# An antibody Fv meets a SnoaL-like domain

The starting design is an antibody Fv that sits against a SnoaL-like domain-containing protein, mostly through its VH loops. Every structure and effect described here is computed, and none has been confirmed by experiment.

Target: MGRFTRAEIENAVDNYTRVVEGCSASGDWRPFADLFTEDVVYTEHHYGVFRGREAVRDWIVAVMAPFPHMRFPSGWTAYDEDNDAVVVMIKNLLDHPTDPQGEPFWFPNWTRLVYAGDGLFSSEEDIYNPNRDAPGVIAAWLQAGGRLASSEILQPNP

Starting design: VH: QVQLVQSGAEVKKPGASVKVSCKGSGYLFLVFPLHWVRQAPGQRLEWIGEIDLITAYTKYNQKFKGRVTLTVDISASTAYMELSSLRSEDTAVYYCARNSDDNALDIWGQGTLVTVSS VL: DVVMTQSPLSLPVTPGEPASISCRSSQSLVDFEGENELNWYLQKPGQSPQLLIYGASNRASGVPDRFSGSGSGTDFTLKISRVEAEDVGVYYCMQSLEPPHTFGQGTKVEIK

A model of the two together, with the target as the first chain:
Amino acid sequence: MGRFTRAEIENAVDNYTRVVEGCSASGDWRPFADLFTEDVVYTEHHYGVFRGREAVRDWIVAVMAPFPHMRFPSGWTAYDEDNDAVVVMIKNLLDHPTDPQGEPFWFPNWTRLVYAGDGLFSSEEDIYNPNRDAPGVIAAWLQAGGRLASSEILQPNP
Amino acid sequence: QVQLVQSGAEVKKPGASVKVSCKGSGYLFLVFPLHWVRQAPGQRLEWIGEIDLITAYTKYNQKFKGRVTLTVDISASTAYMELSSLRSEDTAVYYCARNSDDNALDIWGQGTLVTVSS
Amino acid sequence: DVVMTQSPLSLPVTPGEPASISCRSSQSLVDFEGENELNWYLQKPGQSPQLLIYGASNRASGVPDRFSGSGSGTDFTLKISRVEAEDVGVYYCMQSLEPPHTFGQGTKVEIK
Repeated sequence: MGRFTRAEIENAVDNYTRVVEGCSASGDWRPFADLFTEDVVYTEHHYGVFRGREAVRDWIVAVMAPFPHMRFPSGWTAYDEDNDAVVVMIKNLLDHPTDPQGEPFWFPNWTRLVYAGDGLFSSEEDIYNPNRDAPGVIAAWLQAGGRLASSEILQPNP
Repeated sequence: QVQLVQSGAEVKKPGASVKVSCKGSGYLFLVFPLHWVRQAPGQRLEWIGEIDLITAYTKYNQKFKGRVTLTVDISASTAYMELSSLRSEDTAVYYCARNSDDNALDIWGQGTLVTVSS
Repeated sequence: DVVMTQSPLSLPVTPGEPASISCRSSQSLVDFEGENELNWYLQKPGQSPQLLIYGASNRASGVPDRFSGSGSGTDFTLKISRVEAEDVGVYYCMQSLEPPHTFGQGTKVEIK
């Protein structure tokens, strides 16, 4: 058995979802990193492995800059209570840029989170195919009239 | 037709900088990552770095970190590699290459010869 | 860094005969999805490299079926079932699993 109850992990996932929704609504992604422990290990298979809360914060702010209002609605959830872990299917979703009733543009991601207590996660792995899942969706959104927000050039990794 | 077209050959002195351009056509340039690879005379191919053309996020070969900068001009569908503090061992053909949705460099530019000599 | 080692480095061949090139990595190239992140390129004389094989065993578009790739983990092989004159050049393996991405030394295939 894991260290934490199913109910505690469920509450942490609800908070994770609420914080992400807030970041999307405001366009400010700095609060996202506060979901994690100081020593978090965050694995994103397109960008790499980010170690530590502040590395996650710097990275998420930079990569969300072109899409500050991208939405991340949840689908199904699967709990691995023996390992204090949960997998959430999350859509990376861009609303139709010119037609409020148009179909959104999205690709799936399976996010595995390891809970560490006190409402915080010590690990996240975003599982999707970065080469096949994302480019076609983003291309279609751009062709439909989507516009990238102003973005900063990312600094080289130290 | 899908292609990457690079800027022309350069001759530089040690200590100078060079900026090579790479323009994509025939496909949605920004949605595929772009890699930079060089080949010194008689040597193997050597990876310099890559850039996500939408987010501008970069990864560099540590051998070149501090001397190489990868950028993109979104409006021009053009990426750039700038290498500073040039040395004679930087003499090479520099390539840009598109990373496909199968994680392979499937389209290569024609190459840009950079010659560093005094 | 992942070290890629090719053998042989020089491969003189008679047209019509098979050729085989070995590539070995210093660590497993299996990604989180179980795919081998190993690609093969051919650089013909005076040309840019061209993709032959991706994911260890998948032929790129337009590549003749005489080219095949195999292997998994750390040991990979490129085979040419019947070498043709246009197949001369330098063959490179490349790992695309983790930065810095690295190439083998190259195998020069030439007609003897």

Numbering is sequential along each chain, and binder residues are marked VH or VL. CDR-H2 makes the broadest contact, combining hydrophobic packing with hydrogen bonds to target His46 and Tyr47. CDR-H1 rests on the helix carrying target Ala139, CDR-H3 meets target Asn131, and CDR-L1 reaches target His45.

## CDR-H2, CDR-H1 and CDR-L1

Q: Would VH I54L with VH Y57T tighten or loosen the predicted grip?

A: Loosen it, severely. VH Ile54 nestles among target Pro66, Phe67, Ile138 and Leu148, while VH Tyr57 lies against target Tyr47, Phe50 and Trp59. The variant cannot be placed reliably. Leucine branches differently and threonine lacks a ring, so either could spoil the fit.

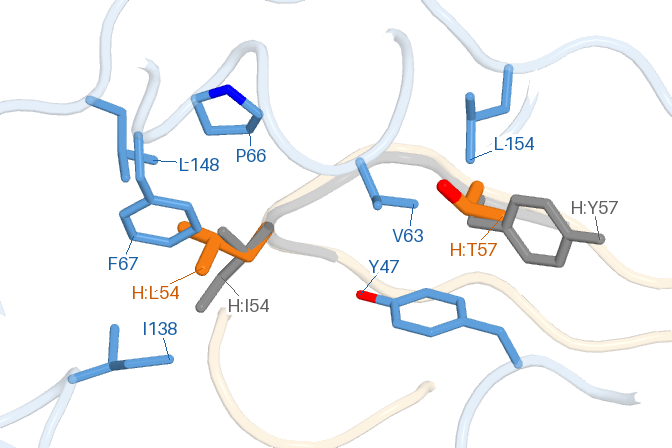
VH I54L and Y57T laid onto the earlier pose near target Tyr47 and Phe67, with old side chains gray, new ones orange and target residues blue. Each close-up shows one of several predicted models, with close polar atoms joined by dashes; the text counts only contacts that most of the models share.

Q: Is VH L28E a gain-of-affinity substitution?

A: Yes, predicted affinity improves. Glutamate keeps leucine's contact with target Ala139 and Gln143 and adds a hydrogen bond to the latter, whose amide plausibly suits a polar partner. This variant becomes the current lead.

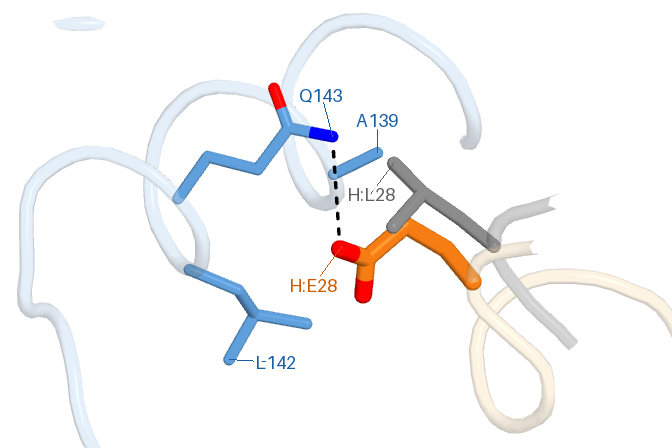
VH L28E beside target Ala139, Leu142 and Gln143.

Q: Would VL F32N be a step backward?

A: Yes, modelled binding worsens. Asparagine still touches target His45, but its small amide probably offers less packing surface than phenylalanine's ring.

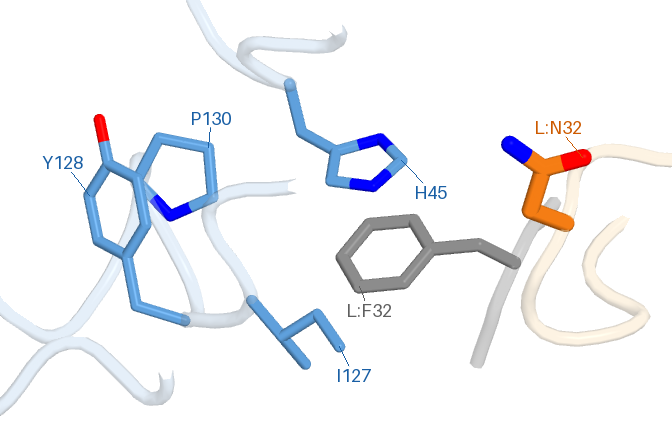
VL F32N near target His45 and Ile127.

## CDR-H3 and the other VH loops

Q: Does binding survive VH E28I with VH D101G intact?

A: Yes, it is predicted to stay about level, and the current lead stands. VH Ile28 keeps the helix packing but loses the hydrogen bond to target Gln143. VH residue 101 only grazes the target either way. Elsewhere, VH Asn99 gains a hydrogen bond to target Asn131 and VL Phe32 reaches target Ile127, perhaps compensating.

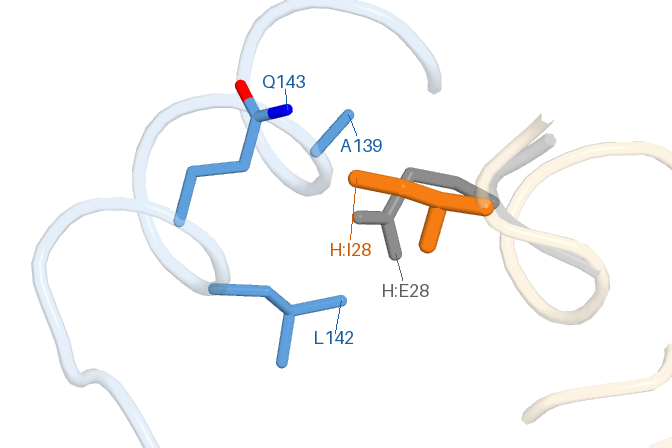
VH E28I beside target Ala139 and Gln143.

Q: What's the binding outcome of VH A56G with VH N99V?

A: A predicted improvement, and both join the current lead. VH Gly56 brushes target Gln155, where alanine has no steady contact, and VH residue 99 still only skims target Asn131. VH Lys59 gains a hydrogen bond to the target Tyr47 backbone, and VL Phe32 meets target Ile127. The loops may settle better, though neither substitution can be credited alone.

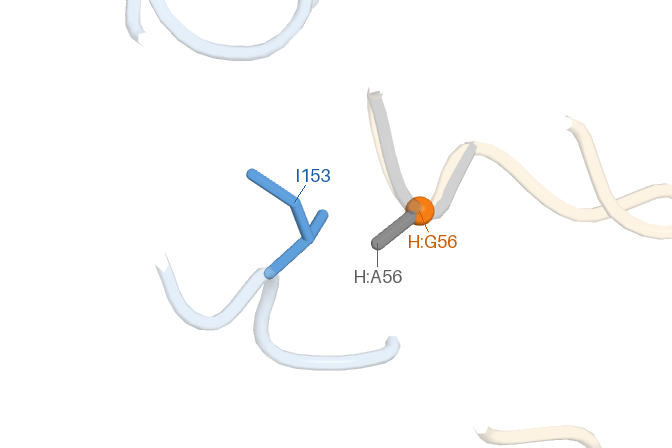
VH A56G near target Ile153.

Q: True or false: VH N103K would boost affinity.

A: False; computed affinity goes down. Lysine presses against target Asn131, which asparagine only grazes, and the VH Ser100 backbone gains a hydrogen bond to the same residue. These contacts don't explain the loss, though a positive charge near target Arg132 might.

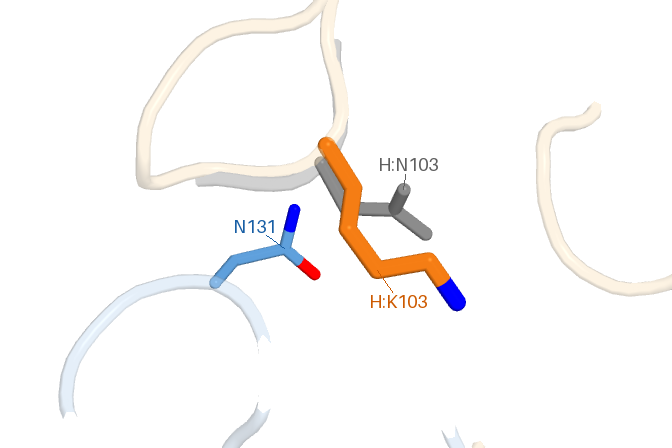
VH N103K beside target Asn131.

Q: Would VH G56L with VH S100R tighten or loosen the modelled grip?

A: Loosen it, by a lot. VH Leu56 trades glycine's light touch on target Gln155 for packing against Leu154 and Pro156, while VH Arg100, like serine, hardly reaches target Asn131. Hydrogen bonds appear elsewhere, but VH Asp102 loses its salt bridge to target Arg132 and VL Glu33 its hydrogen bond to target Asn129. The added bulk or charge may disturb this polar patch.

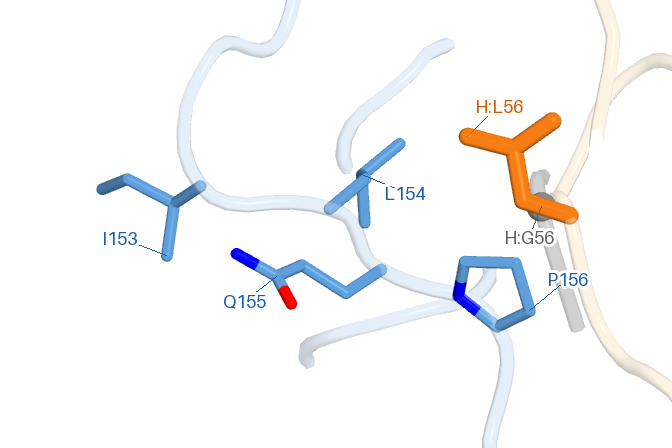
VH G56L beside target Leu154 and Pro156.

Q: Is VH L30W with VH V99Y a gain-of-affinity pair?

A: No, it sharply reduces predicted affinity. In the current lead, VH Leu30 just reaches target Leu148, and VH Val99 target Asn131. The variant finds no dependable pose, so crowding by the larger rings is only a guess.

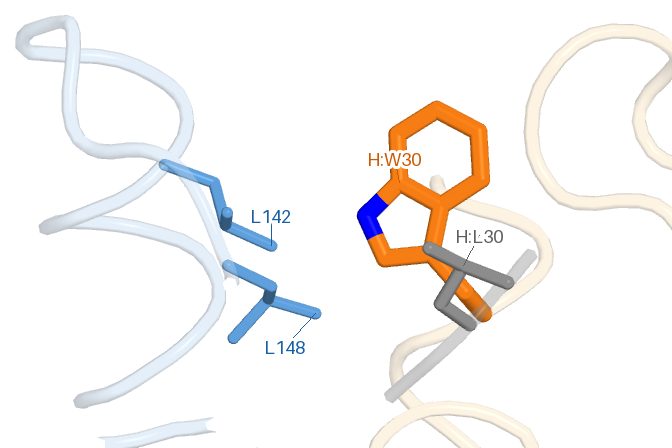
VH L30W near target Leu142 and Leu148.

## The polar patch and the aromatic cluster

Q: Would VH D102N with VL F32Y be a step backward?

A: No, a predicted step forward, giving a new current lead. VH Asn102 replaces the salt bridge to target Arg132 with a hydrogen bond. VL Tyr32 keeps a ring on target His45 and adds a hydrogen bond to the target Tyr128 backbone. VH Asn103 also bonds to target Asn131, and VL Glu33 settles against target Asn129. This wider polar network may explain the pair's gain.

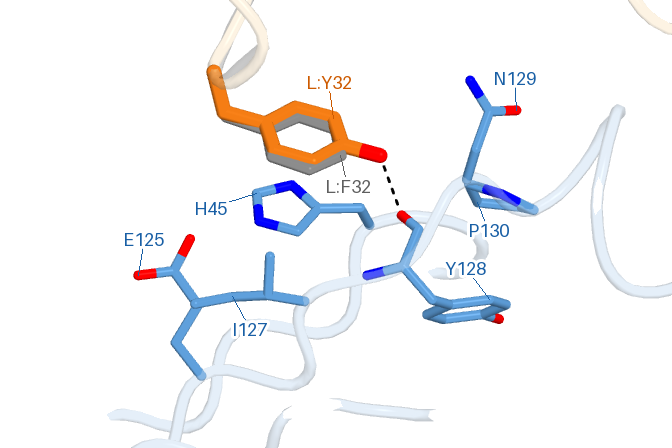
VL F32Y near target His45, Tyr128 and Asn129.

Q: Does binding survive VH Y57F with VL Y32F intact?

A: No, it is expected to weaken. Each substitution removes a hydroxyl. VH Phe57 keeps the same aromatic neighbours, while VL Phe32 stays on target His45 but loses the backbone bond to Tyr128. That loss is the likelier cause, though it isn't isolated.

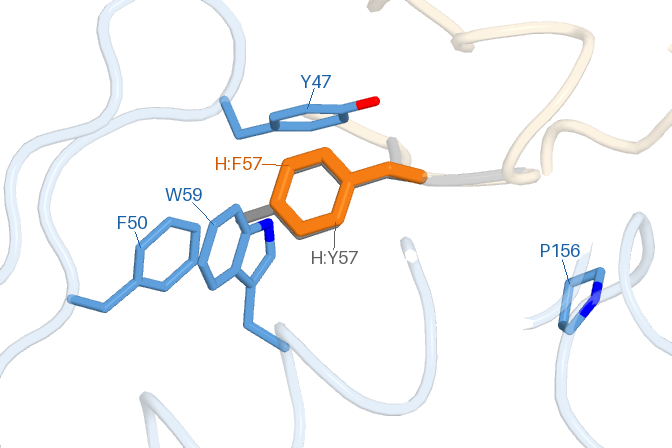
VH Y57F among target Tyr47, Phe50 and Trp59.

Q: What's the binding outcome of VH P33Q with VH T55I?

A: A large predicted reduction. VH Gln33 hydrogen-bonds to target His46, which proline scarcely meets, and VH Ile55 extends threonine's contact with target Val63 to Tyr47, Trp59 and Pro66. However, VH Asp52 loses its bond to target His46, VH Tyr57 leaves target Phe50, and VL Glu33 loses its bond to target Asn129. The new contacts seem to displace more useful ones.

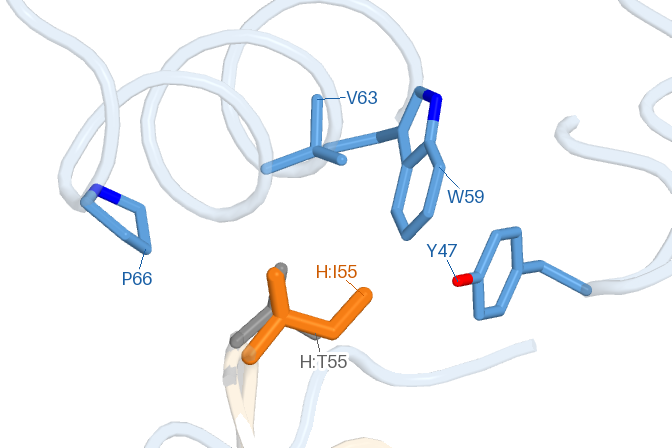
VH T55I among target Tyr47, Trp59, Val63 and Pro66.

## The helix face and the rim of CDR-H2

Q: True or false: VH E28L with VH N102D would boost affinity.

A: False; predicted affinity falls. Both restore starting residues. VH Leu28 touches target Ala139 and Gln143 much like glutamate, which shows no hydrogen bond there in the current lead. VH Asp102 regains the salt bridge to target Arg132, but VH Asn103 loses its bond to target Asn131, and packing on target Ile138 and Asn129 thins. Those losses may outweigh the bridge.

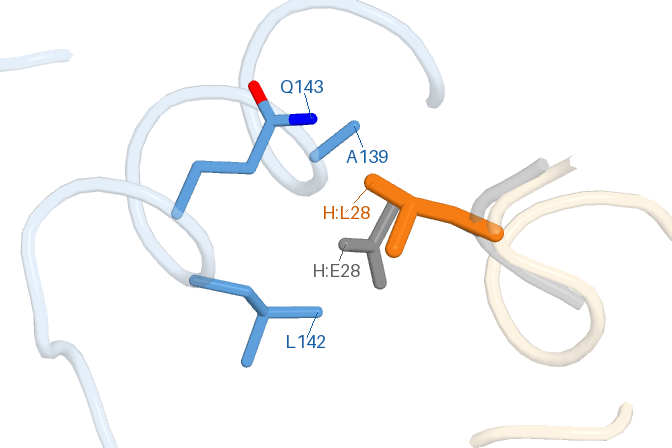
VH E28L beside target Ala139 and Gln143.

Q: Would VH D52R with VH G56V tighten or loosen the computed grip?

A: Loosen it drastically, leaving no trustworthy pose. VH Asp52 hydrogen-bonds to target His46 and Tyr47, a role that long, positive arginine is unlikely to fill. Valine may also strain the loop where VH Gly56 skims target Ile153 and Gln155.

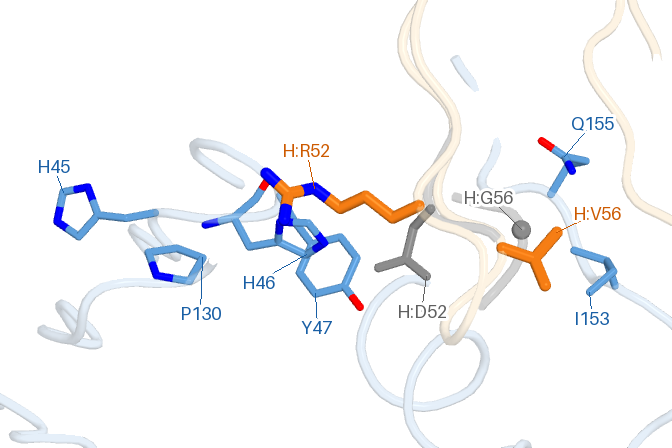
VH D52R and G56V laid onto the earlier pose near target His46, Tyr47 and Ile153.

Q: Is VH G56Y with VH D101G a gain-of-affinity pair?

A: No, predicted affinity is about unchanged, so the current lead stays. VH Tyr56 turns a glancing contact into packing on target Ser151, Ile153 and Leu154, while VH Gly101 gives up aspartate's packing on target Arg132. Target Tyr47 gains a hydrogen bond with VH Thr55 but loses one with VH Asp52, and VH Asn102 loses its bond to target Arg132. Gains and losses appear to cancel.

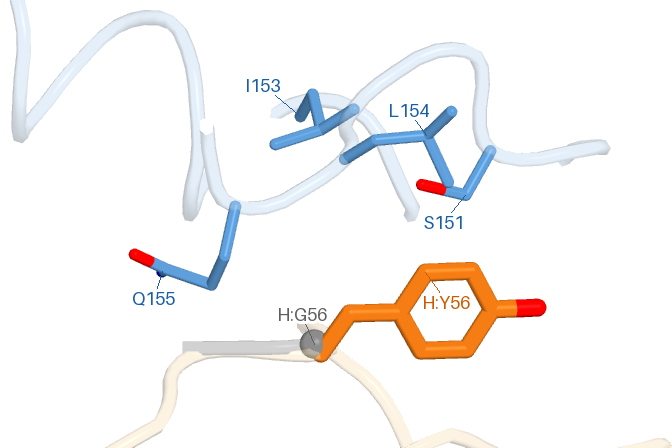
VH G56Y beside target Ser151, Ile153 and Leu154.

## The whole interface

The best design carries VH L28E, A56G, N99V and D102N with VL F32Y. It is predicted to bind far better than the start, through a confidently modelled interface.

Final design: VH: QVQLVQSGAEVKKPGASVKVSCKGSGYEFLVFPLHWVRQAPGQRLEWIGEIDLITGYTKYNQKFKGRVTLTVDISASTAYMELSSLRSEDTAVYYCARVSDNNALDIWGQGTLVTVSS VL: DVVMTQSPLSLPVTPGEPASISCRSSQSLVDYEGENELNWYLQKPGQSPQLLIYGASNRASGVPDRFSGSGSGTDFTLKISRVEAEDVGVYYCMQSLEPPHTFGQGTKVEIK

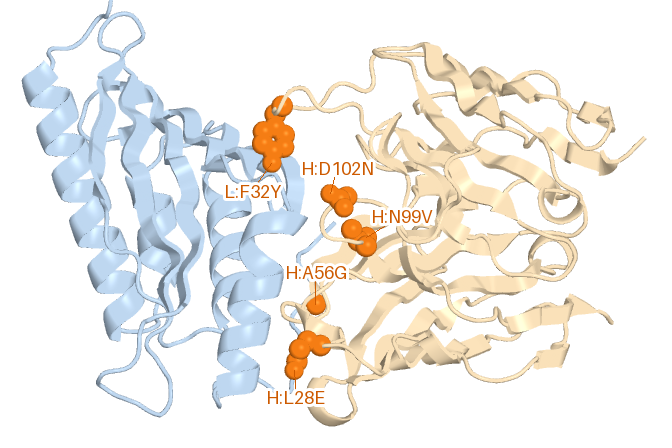
The final complex, with the target pale blue, the binder pale orange and side chains that differ from the start as orange spheres.

The predictions favor keeping the CDR-H2 core: a short acid at VH 52 for target His46 and Tyr47, isoleucine at VH 54 for the hydrophobic patch, compact threonine at VH 55, and tyrosine at VH 57 for the aromatic cluster. The evidence for each comes from paired substitutions.

Around that core, they favor glutamate over leucine at VH 28, a ring at VL 32 (preferably tyrosine), and neutral amides at VH 102 and 103 facing target Arg132 and Asn131. VH Gly56 and Val99 help as a pair, although VH Tyr56 is tolerated alongside VH Gly101.

They disfavor the variants that add positive charge to CDR-H3 or VH 52, or large rings at VH 30 and 99 together. Extra packing brings no predicted gain when it costs established hydrogen bonds.